# Tuning a minibinder against a translation elongation factor

A phenylalanine on a β-strand was the only aromatic residue at this site, which also took in a leucine and loops rich in small and polar side chains. The target was a translation elongation factor from Microbacteriaceae, or possibly one domain of it, and the binder was a 67-residue minibinder.

Target sequence: MLALTPASVRSSFVNVSTRERNALVVPTDLAANDWDRLDYFGWRDPKAPLLGFVVAEIDGTPVGLQLRQAEQPTRSRPQCSWCADVTLPNDVVFFSARRAGKAGRAGNTVGTLLCANFECSRNVRRLDPPAYLGHDAAAARDRRIEALRTRLDSFFRDVRDGA

Starting design: DFDRFLERNFERLAKRIHKEFLPGLRDFKDFKAKKGPDGSITFTSKDGKTQTFSRDDVRSLARIFLQ

Co-folded model of the target and the binder:
């Protein structure tokens, strides 16, 4: 994705109040990120660890979503709904997002199972050892990246535009 | 195929999703679950707050919880 600036990040959020937008803590050193290898950029609030944020390009425009992690009393390791990786040991948690606009003000939310520390772009770009000679690991990786982008795009549009 | 599967398994899947996730969302202690026309599931709390699981999430959870 294209590199984000602090101003573009803050203005991109579609499911926050003016107070929440102004209080948003944008990560420092955005220029140090490897933006070409990110399909979305995610972080947690430094003071409120259950509060998360993700930004992705939707039709060439940054769109940000505020998320809240569910408190999970039982240990089930579900599959991340975006990267669909079942082999990596990273945690997967349920995040909930208020819908944009009037629906969100009415208390309507949508959730997703998502990598707890936003590892999806890294997960899909791992090259597995070839299962046999002639296995095209790069084509398999490219399919995982495309699937990730399709699934995250669908979620962002559902929060922003969906009923 | 998936829509018919969801019709047959809706209550079982909704109860399992609640057990795994919604007790951690404090507002959903008492809830109602409805299947959406698009294959989503919406949980509604007593005070009218909602949480929706998309069709894709419902399908992924069904694979984990019901197979």
């Amino acid at each position: 994705m294209l590199a984000l600036t602090p101003a573009s990040v803050r203005s991109s959020f579609v499911n926050v109040s003016t107070r929440e937008r102004n209080a948003l803590v944008v990560p420092t050193d955005l220029a140090a990120n490897d933006w070409d290898r990110l399909d979305y950029f995610g972080w947690r609030d430094p003071k409120a660890p259950l509060l998360g944020f993700v930004v992705a390009e939707i039709d060439g425009t940054p769109v940000g979503l505020q998320l809240r992690q569910a408190e999970q009393p039982t240990r089930s390791r579900p599959q991340c709904s975006w990267c669909a990786d079942v082999t990596l040991p990273n945690d997967v948690v349920f995040f909930s997002a208020r819908r944009a606009g009037k629906a969100g003000r009415a208390g309507n939310t949508v959730g997703t199972l998502l990598c707890a520390n936003f590892e999806c772009s890294r997960n899909v770009r791992r090259l597995d050892p070839p299962a046999y000679l002639g296995h095209d690991a790069a084509a398999a990786r490219d399919r995982r990246i495309e699937a990730l982008r399709t699934r995250l795009d669908s979620f962002f549009r559902d929060v922003r535009d969906g009923a | 195929d998936f829509d018919r599967f969801l019709e047959r398994n809706f209550e079982r899947l909704a109860k399992r999703i609640h057990k795994e996730f919604l007790p951690g969302l404090r507002d959903f202690k008492d809830f109602k679950a409805k299947k959406g026309p698009d294959g989503s599931i919406t949980f509604t709390s007593k005070d009218g707050k909602t949480q929706t699981f998309s069709r894709d999430d419902v399908r992924s959870l069904a694979r984990i919880f019901l197979q």

All structures and effects on binding were computed, not measured, and reflect a prediction model's judgment of the interface. Each variant was built on and compared with the best design so far, called the incumbent. Replacements always refer to the binder.

1. D57N swapped an acid for its amide in helix 3. The starting design could not be placed reliably on the target, so Asp57 had no assignable contacts. The replacement was predicted to be neutral and was not kept. The placement remained uncertain.

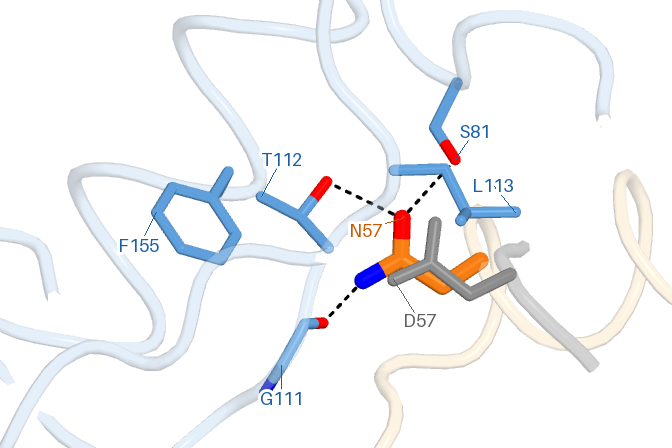
D57N is shown near target Ser81, Thr112 and Leu113, with the old side chain gray, the new one orange and target residues blue. Dashes in these pictures mark polar contacts in a single prediction; the description keeps to bonds found in a majority of the models.

2. R26P put proline in helix 2, where the partners of Arg26 were likewise unknown. The variant ranked about level, leaving the incumbent in place. Pro26 made no consistent contact with the target, which may explain the indifference.

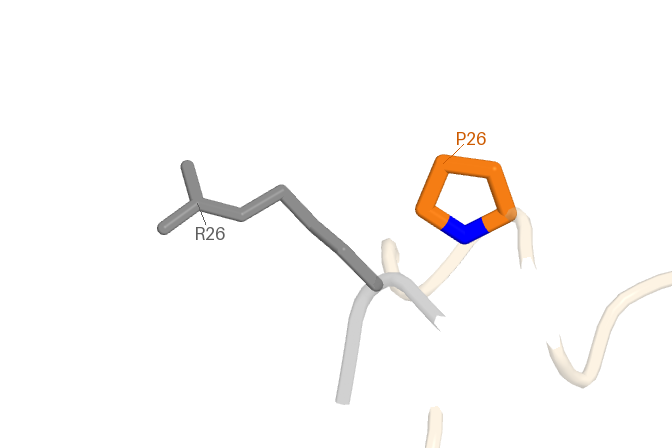
R26P is shown with the old binder laid onto the new pose and no target residue close enough to draw.

3. F53L exchanged an aromatic ring in strand 3, also without assignable contacts, for a branched aliphatic chain. This variant ranked higher and became the incumbent. Leu53 rested against target Phe94 and Gly111. Because glycine has no side chain, it probably left a hollow that leucine fitted better than phenylalanine.

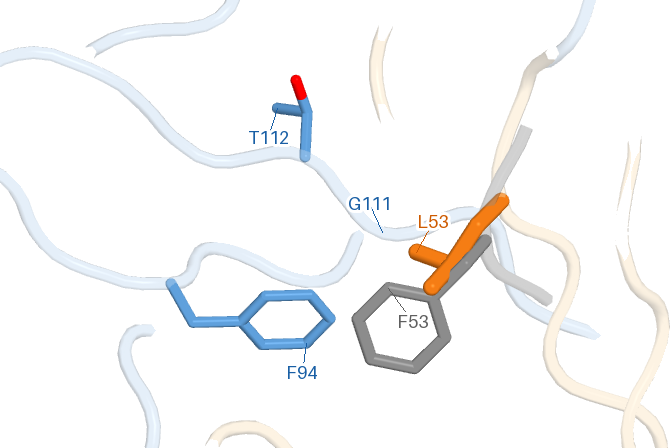
F53L is shown with target Phe94, Gly111 and Thr112.

4. L53A trimmed the leucine lying against target Phe94 and Gly111 to a methyl group. The prediction was strongly deleterious, and Leu53 stayed. The binder no longer had a reliable placement, suggesting that alanine was too small to anchor it.

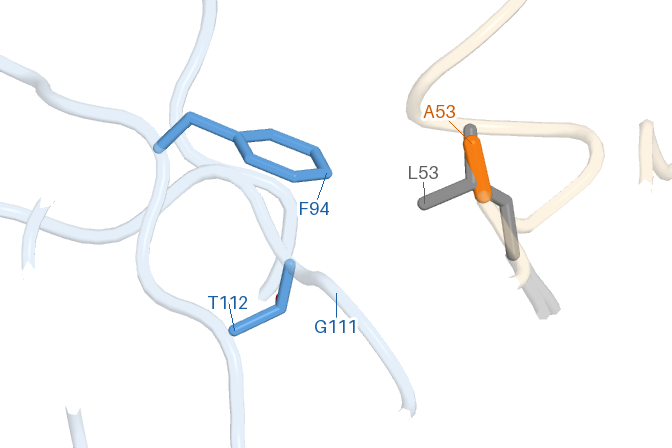
L53A is shown with target Phe94, Gly111 and Thr112.

5. E20D shortened an acidic side chain in helix 1 that had grazed target Thr74. It was predicted to be beneficial and was carried forward. Asp20 had no lasting target contact, although binder Ser60 now leaned on target Gln79. The local contacts did not explain the gain.

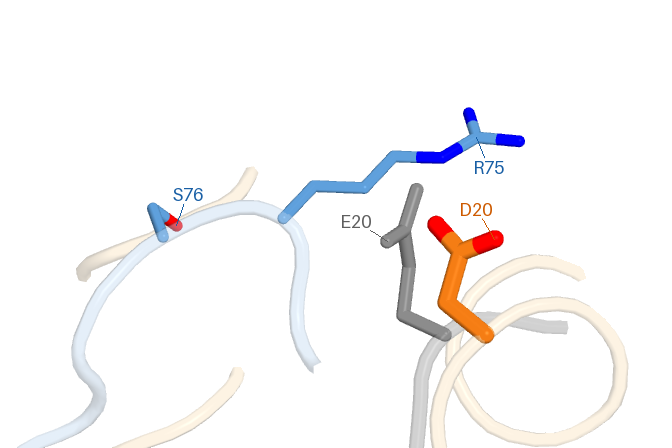
E20D is shown with target Arg75 and Ser76.

6. K49N replaced a strand 3 lysine that lay against target Gly107. The variant ranked far lower and was dropped. Asn49 only brushed target Ala106, Gly107 and Asn108, so lysine's long hydrocarbon stem may have supplied packing that asparagine could not.

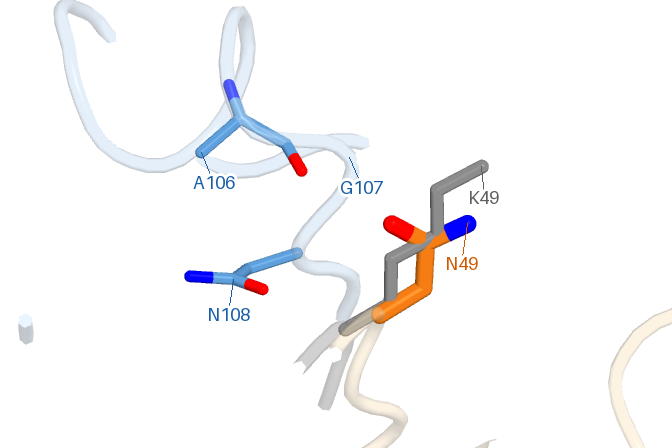
K49N is shown with target Ala106, Gly107 and Asn108.

7. R26N and S60Y came together. Arg26 had no consistent partner, whereas Ser60 packed against target Gln79 and hydrogen-bonded to its backbone. The pair was predicted to be strongly deleterious and was discarded. No dependable pose remained. Crowding by the tyrosine was a plausible cause, but neither replacement was tested alone.

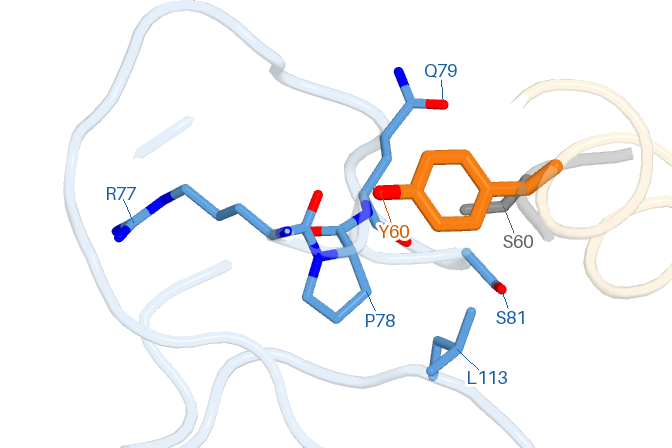
S60Y is shown with target Pro78, Gln79, Ser81 and Leu113.

8. T52S and S60N altered two polar residues. Thr52 had hydrogen-bonded to target Arg99 and paired its backbone with Thr109 and Gly111, while Ser60 held target Gln79. The variant ranked higher, and both replacements entered the incumbent. Those contacts all persisted, and Asn60 added a hydrogen bond to target Ser81. The amide's longer reach may have helped, though the credit could not be divided.

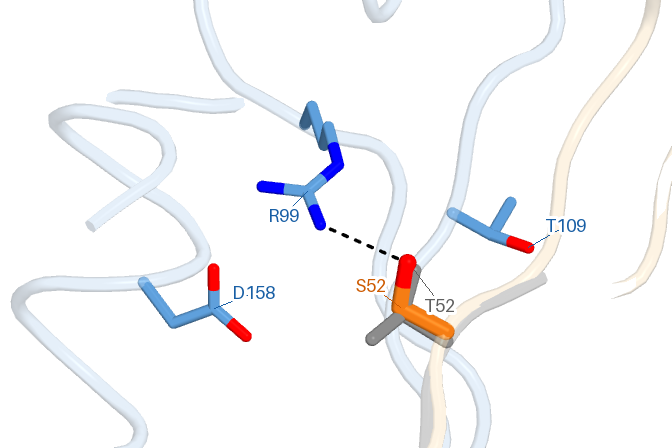
T52S is shown with target Arg99, Thr109 and Asp158.

9. T50Q and R63Q introduced glutamines. Thr50 had packed against target Asn108 and hydrogen-bonded with it and Thr109, and Arg63 had hydrogen-bonded to target Gln79. The predicted effect was neutral, so the incumbent stood. Gln50 retained backbone bonds to Asn108 and Thr109, while Gln63 merely skimmed Gln79. The lost side-chain contacts seemed dispensable.

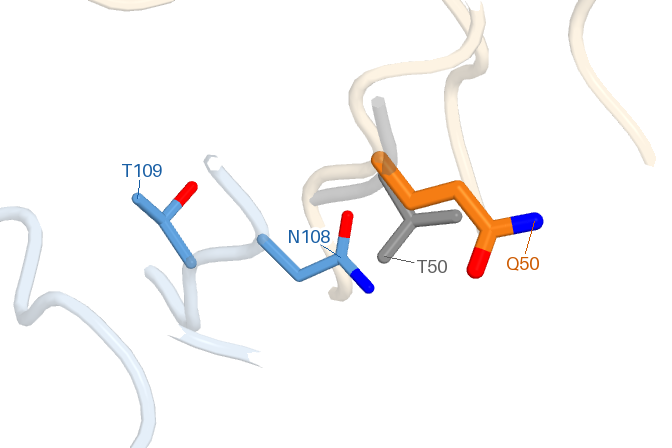
T50Q is shown with target Asn108 and Thr109.

10. S52I and N60S changed the serine bonded to target Arg99 and the asparagine bonded to target Gln79 and Ser81. This variant ranked far lower and was set aside. Ile52 kept the backbone pairing but lost the Arg99 bond, Ser60 lacked the Ser81 bond, and binder Thr50 stopped packing against target Asn108. Earlier incumbents had carried Ser60, which cast suspicion on isoleucine, but both replacements may have contributed.

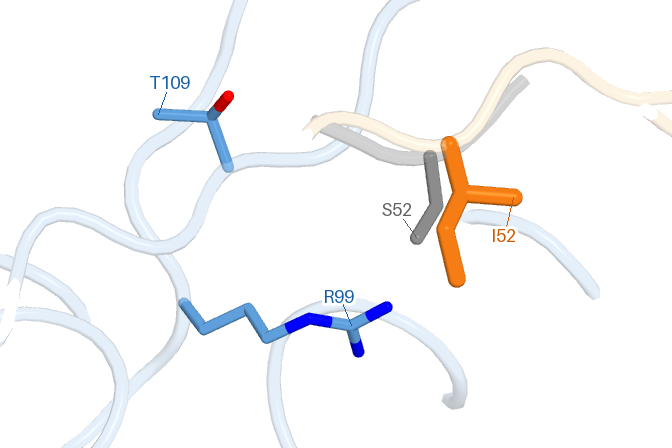
S52I is shown with target Arg99 and Thr109.

11. I64A shrank a helix 3 side chain that rested on target Pro78. The ranking hardly moved, and Ile64 was retained. Ala64 still reached Pro78, so bulk appeared unnecessary here.

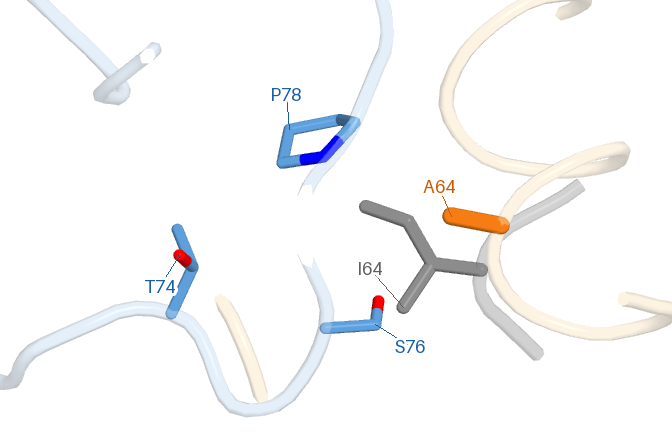
I64A is shown with target Thr74, Ser76 and Pro78.

12. F21L was combined with S52T. Phe21, in helix 1, had lightly touched target Ala70, Pro73 and Phe94, while Ser52 bonded to target Arg99, Thr109 and Gly111. The combination was predicted to be deleterious and was not adopted. Leu21 settled against target Thr74 and Leu113, and Thr52 preserved serine's bonds. These contacts offered no clear reason for the decline.

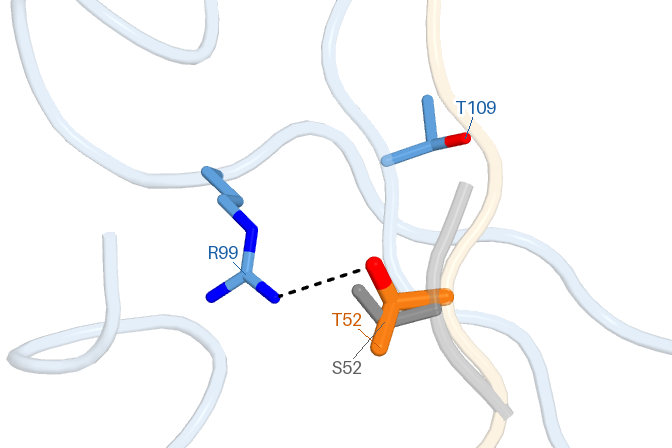
S52T is shown with target Arg99 and Thr109.

13. I64V removed one carbon from the isoleucine beside target Pro78. It was predicted to be neutral, and the incumbent was unchanged. Valine met Pro78 as isoleucine and alanine had, again implying a tolerant position.

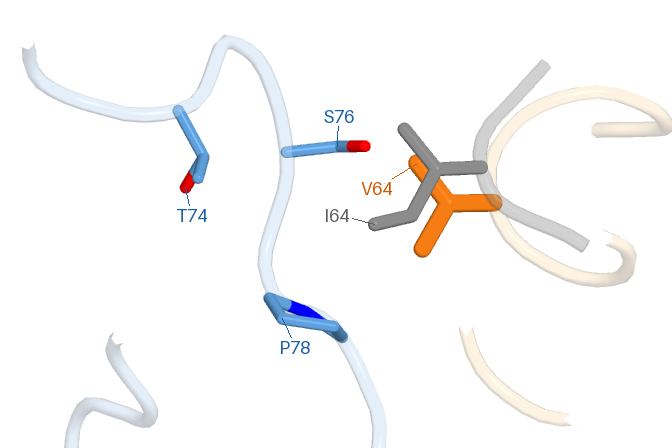
I64V is shown with target Thr74, Ser76 and Pro78.

14. D20W and P23L enlarged Asp20, which grazed target Pro73, and Pro23, which sat on target Ala70 from helix 2. The variant ranked about the same and was not kept. Trp20 covered target Thr74 and Phe94 and hydrogen-bonded to the Gln72 backbone, while Leu23 packed against Gln72. Binder Leu22 lost its packing with Phe94, however, so gains and losses may have cancelled.

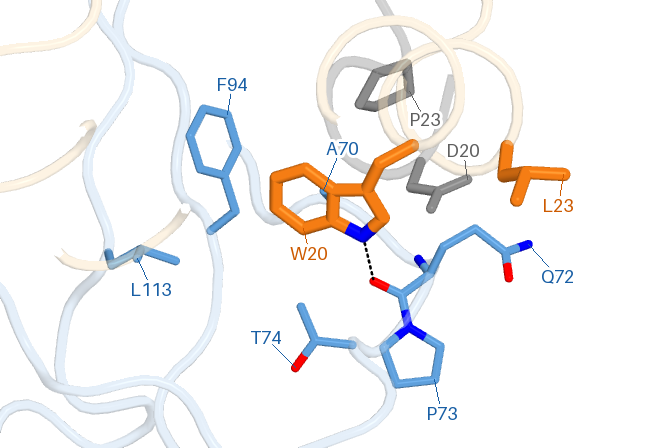
D20W and P23L are shown with target Ala70, Gln72, Thr74 and Phe94.

15. F21L was paired with D57Y. Phe21 had only glancing contacts with target Ala70, Pro73 and Phe94, while Asp57 hydrogen-bonded to target Ser81, Thr112 and the Leu113 backbone. Ranking far lower, the variant was rejected. Leu21 met target Phe94, and Tyr57 lay against Thr112 and Leu113 without the aspartate's hydrogen bonds. The binder shifted, gaining contacts through its Asp20, Pro23 and Ser54 but losing packing through Leu22, Thr50 and Asn60. Losing the aspartate's network probably mattered, though F21L confounded the comparison.

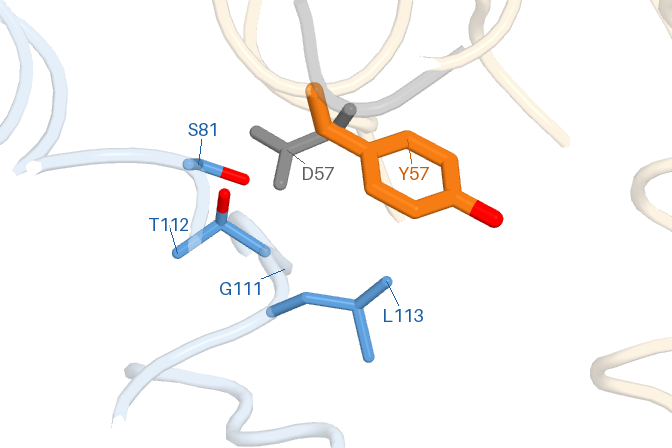
D57Y is shown with target Ser81, Gly111, Thr112 and Leu113.

16. G24E and L61M replaced a helix 2 glycine with no regular partner and a helix 3 leucine that touched target Leu113. Together they were predicted to be beneficial, and both were kept. Glu24 packed against target Ala70, and Met61 spanned target Phe94 and Leu113. Binder Asp20 gained hydrogen bonds to target Ser76 and the Arg75 backbone, binder Phe21 gained packing on Ser76, and binder Ile64 left Pro78. Flexible methionine may have filled the hydrophobic patch better while helix 1 settled on the loop, but neither replacement was isolated.

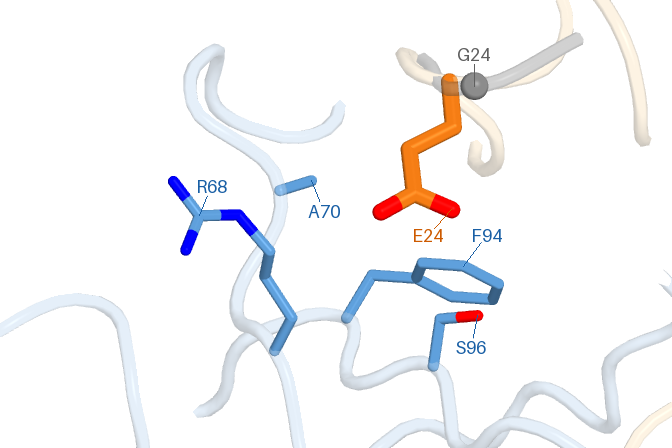
G24E is shown with target Arg68, Ala70, Phe94 and Ser96, with the old binder laid onto the new pose.

17. F21L and I64V reduced Phe21, now seated on target Thr74, Ser76 and Leu113, and Ile64, which brushed target Ser76. The variant ranked lower, and the incumbent held. Leu21 contacted target Phe94, and Val64 reached target Pro78. Binder Asp20 lost its newly gained bonds, binder Asn60 lost its bond to the Gln79 backbone, and binder Arg16 approached the like-charged target Arg75. Since I64V alone had been neutral in an earlier incumbent, losing the aromatic ring was the likelier cause.

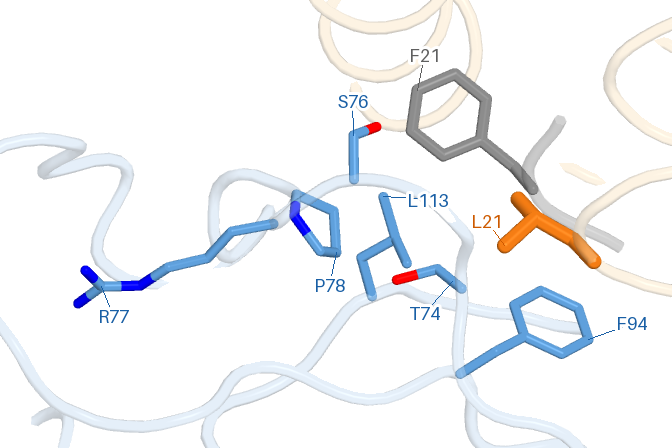
F21L is shown with target Thr74, Ser76, Phe94 and Leu113.

The best design was variant 16, which carried E20D, G24E, T52S, F53L, S60N and L61M. It ranked far higher than the start, and its interface was predicted with confidence.

Final design: DFDRFLERNFERLAKRIHKDFLPELRDFKDFKAKKGPDGSITFTSKDGKTQSLSRDDVRNMARIFLQ

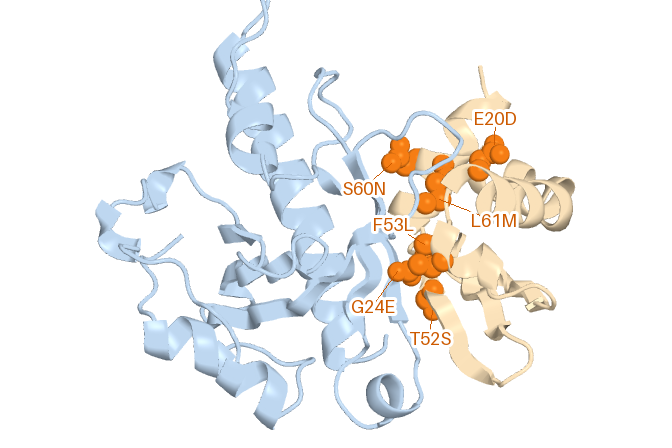
The whole final complex is shown with the target pale blue, the binder pale orange and side chains that differ from the start as orange spheres.

The predictions favored a binder whose strand 3 paired its backbone with target Thr109 and Gly111, alongside hydrophobic cover for target Phe94 and Leu113. Leucine at binder position 53 had the clearest support, outranking both phenylalanine and alanine. Binder Phe21, Leu22 and Met61 completed that cover, and the long Lys49 reached target Gly107.

Around this patch, the favored designs used compact hydrogen-bonding side chains: a hydroxyl at 52 for target Arg99, aspartate at 57 for Ser81 and Thr112, asparagine at 60 for Gln79 and Ser81, and aspartate at 20 for Ser76. Position 64 accepted smaller aliphatic residues, and 50 and 63 tolerated glutamine. The predictions argued directly against alanine at 53 and asparagine at 49. On the weaker evidence of paired replacements, they also disfavored leucine at 21, isoleucine at 52 and tyrosine at 57 or 60.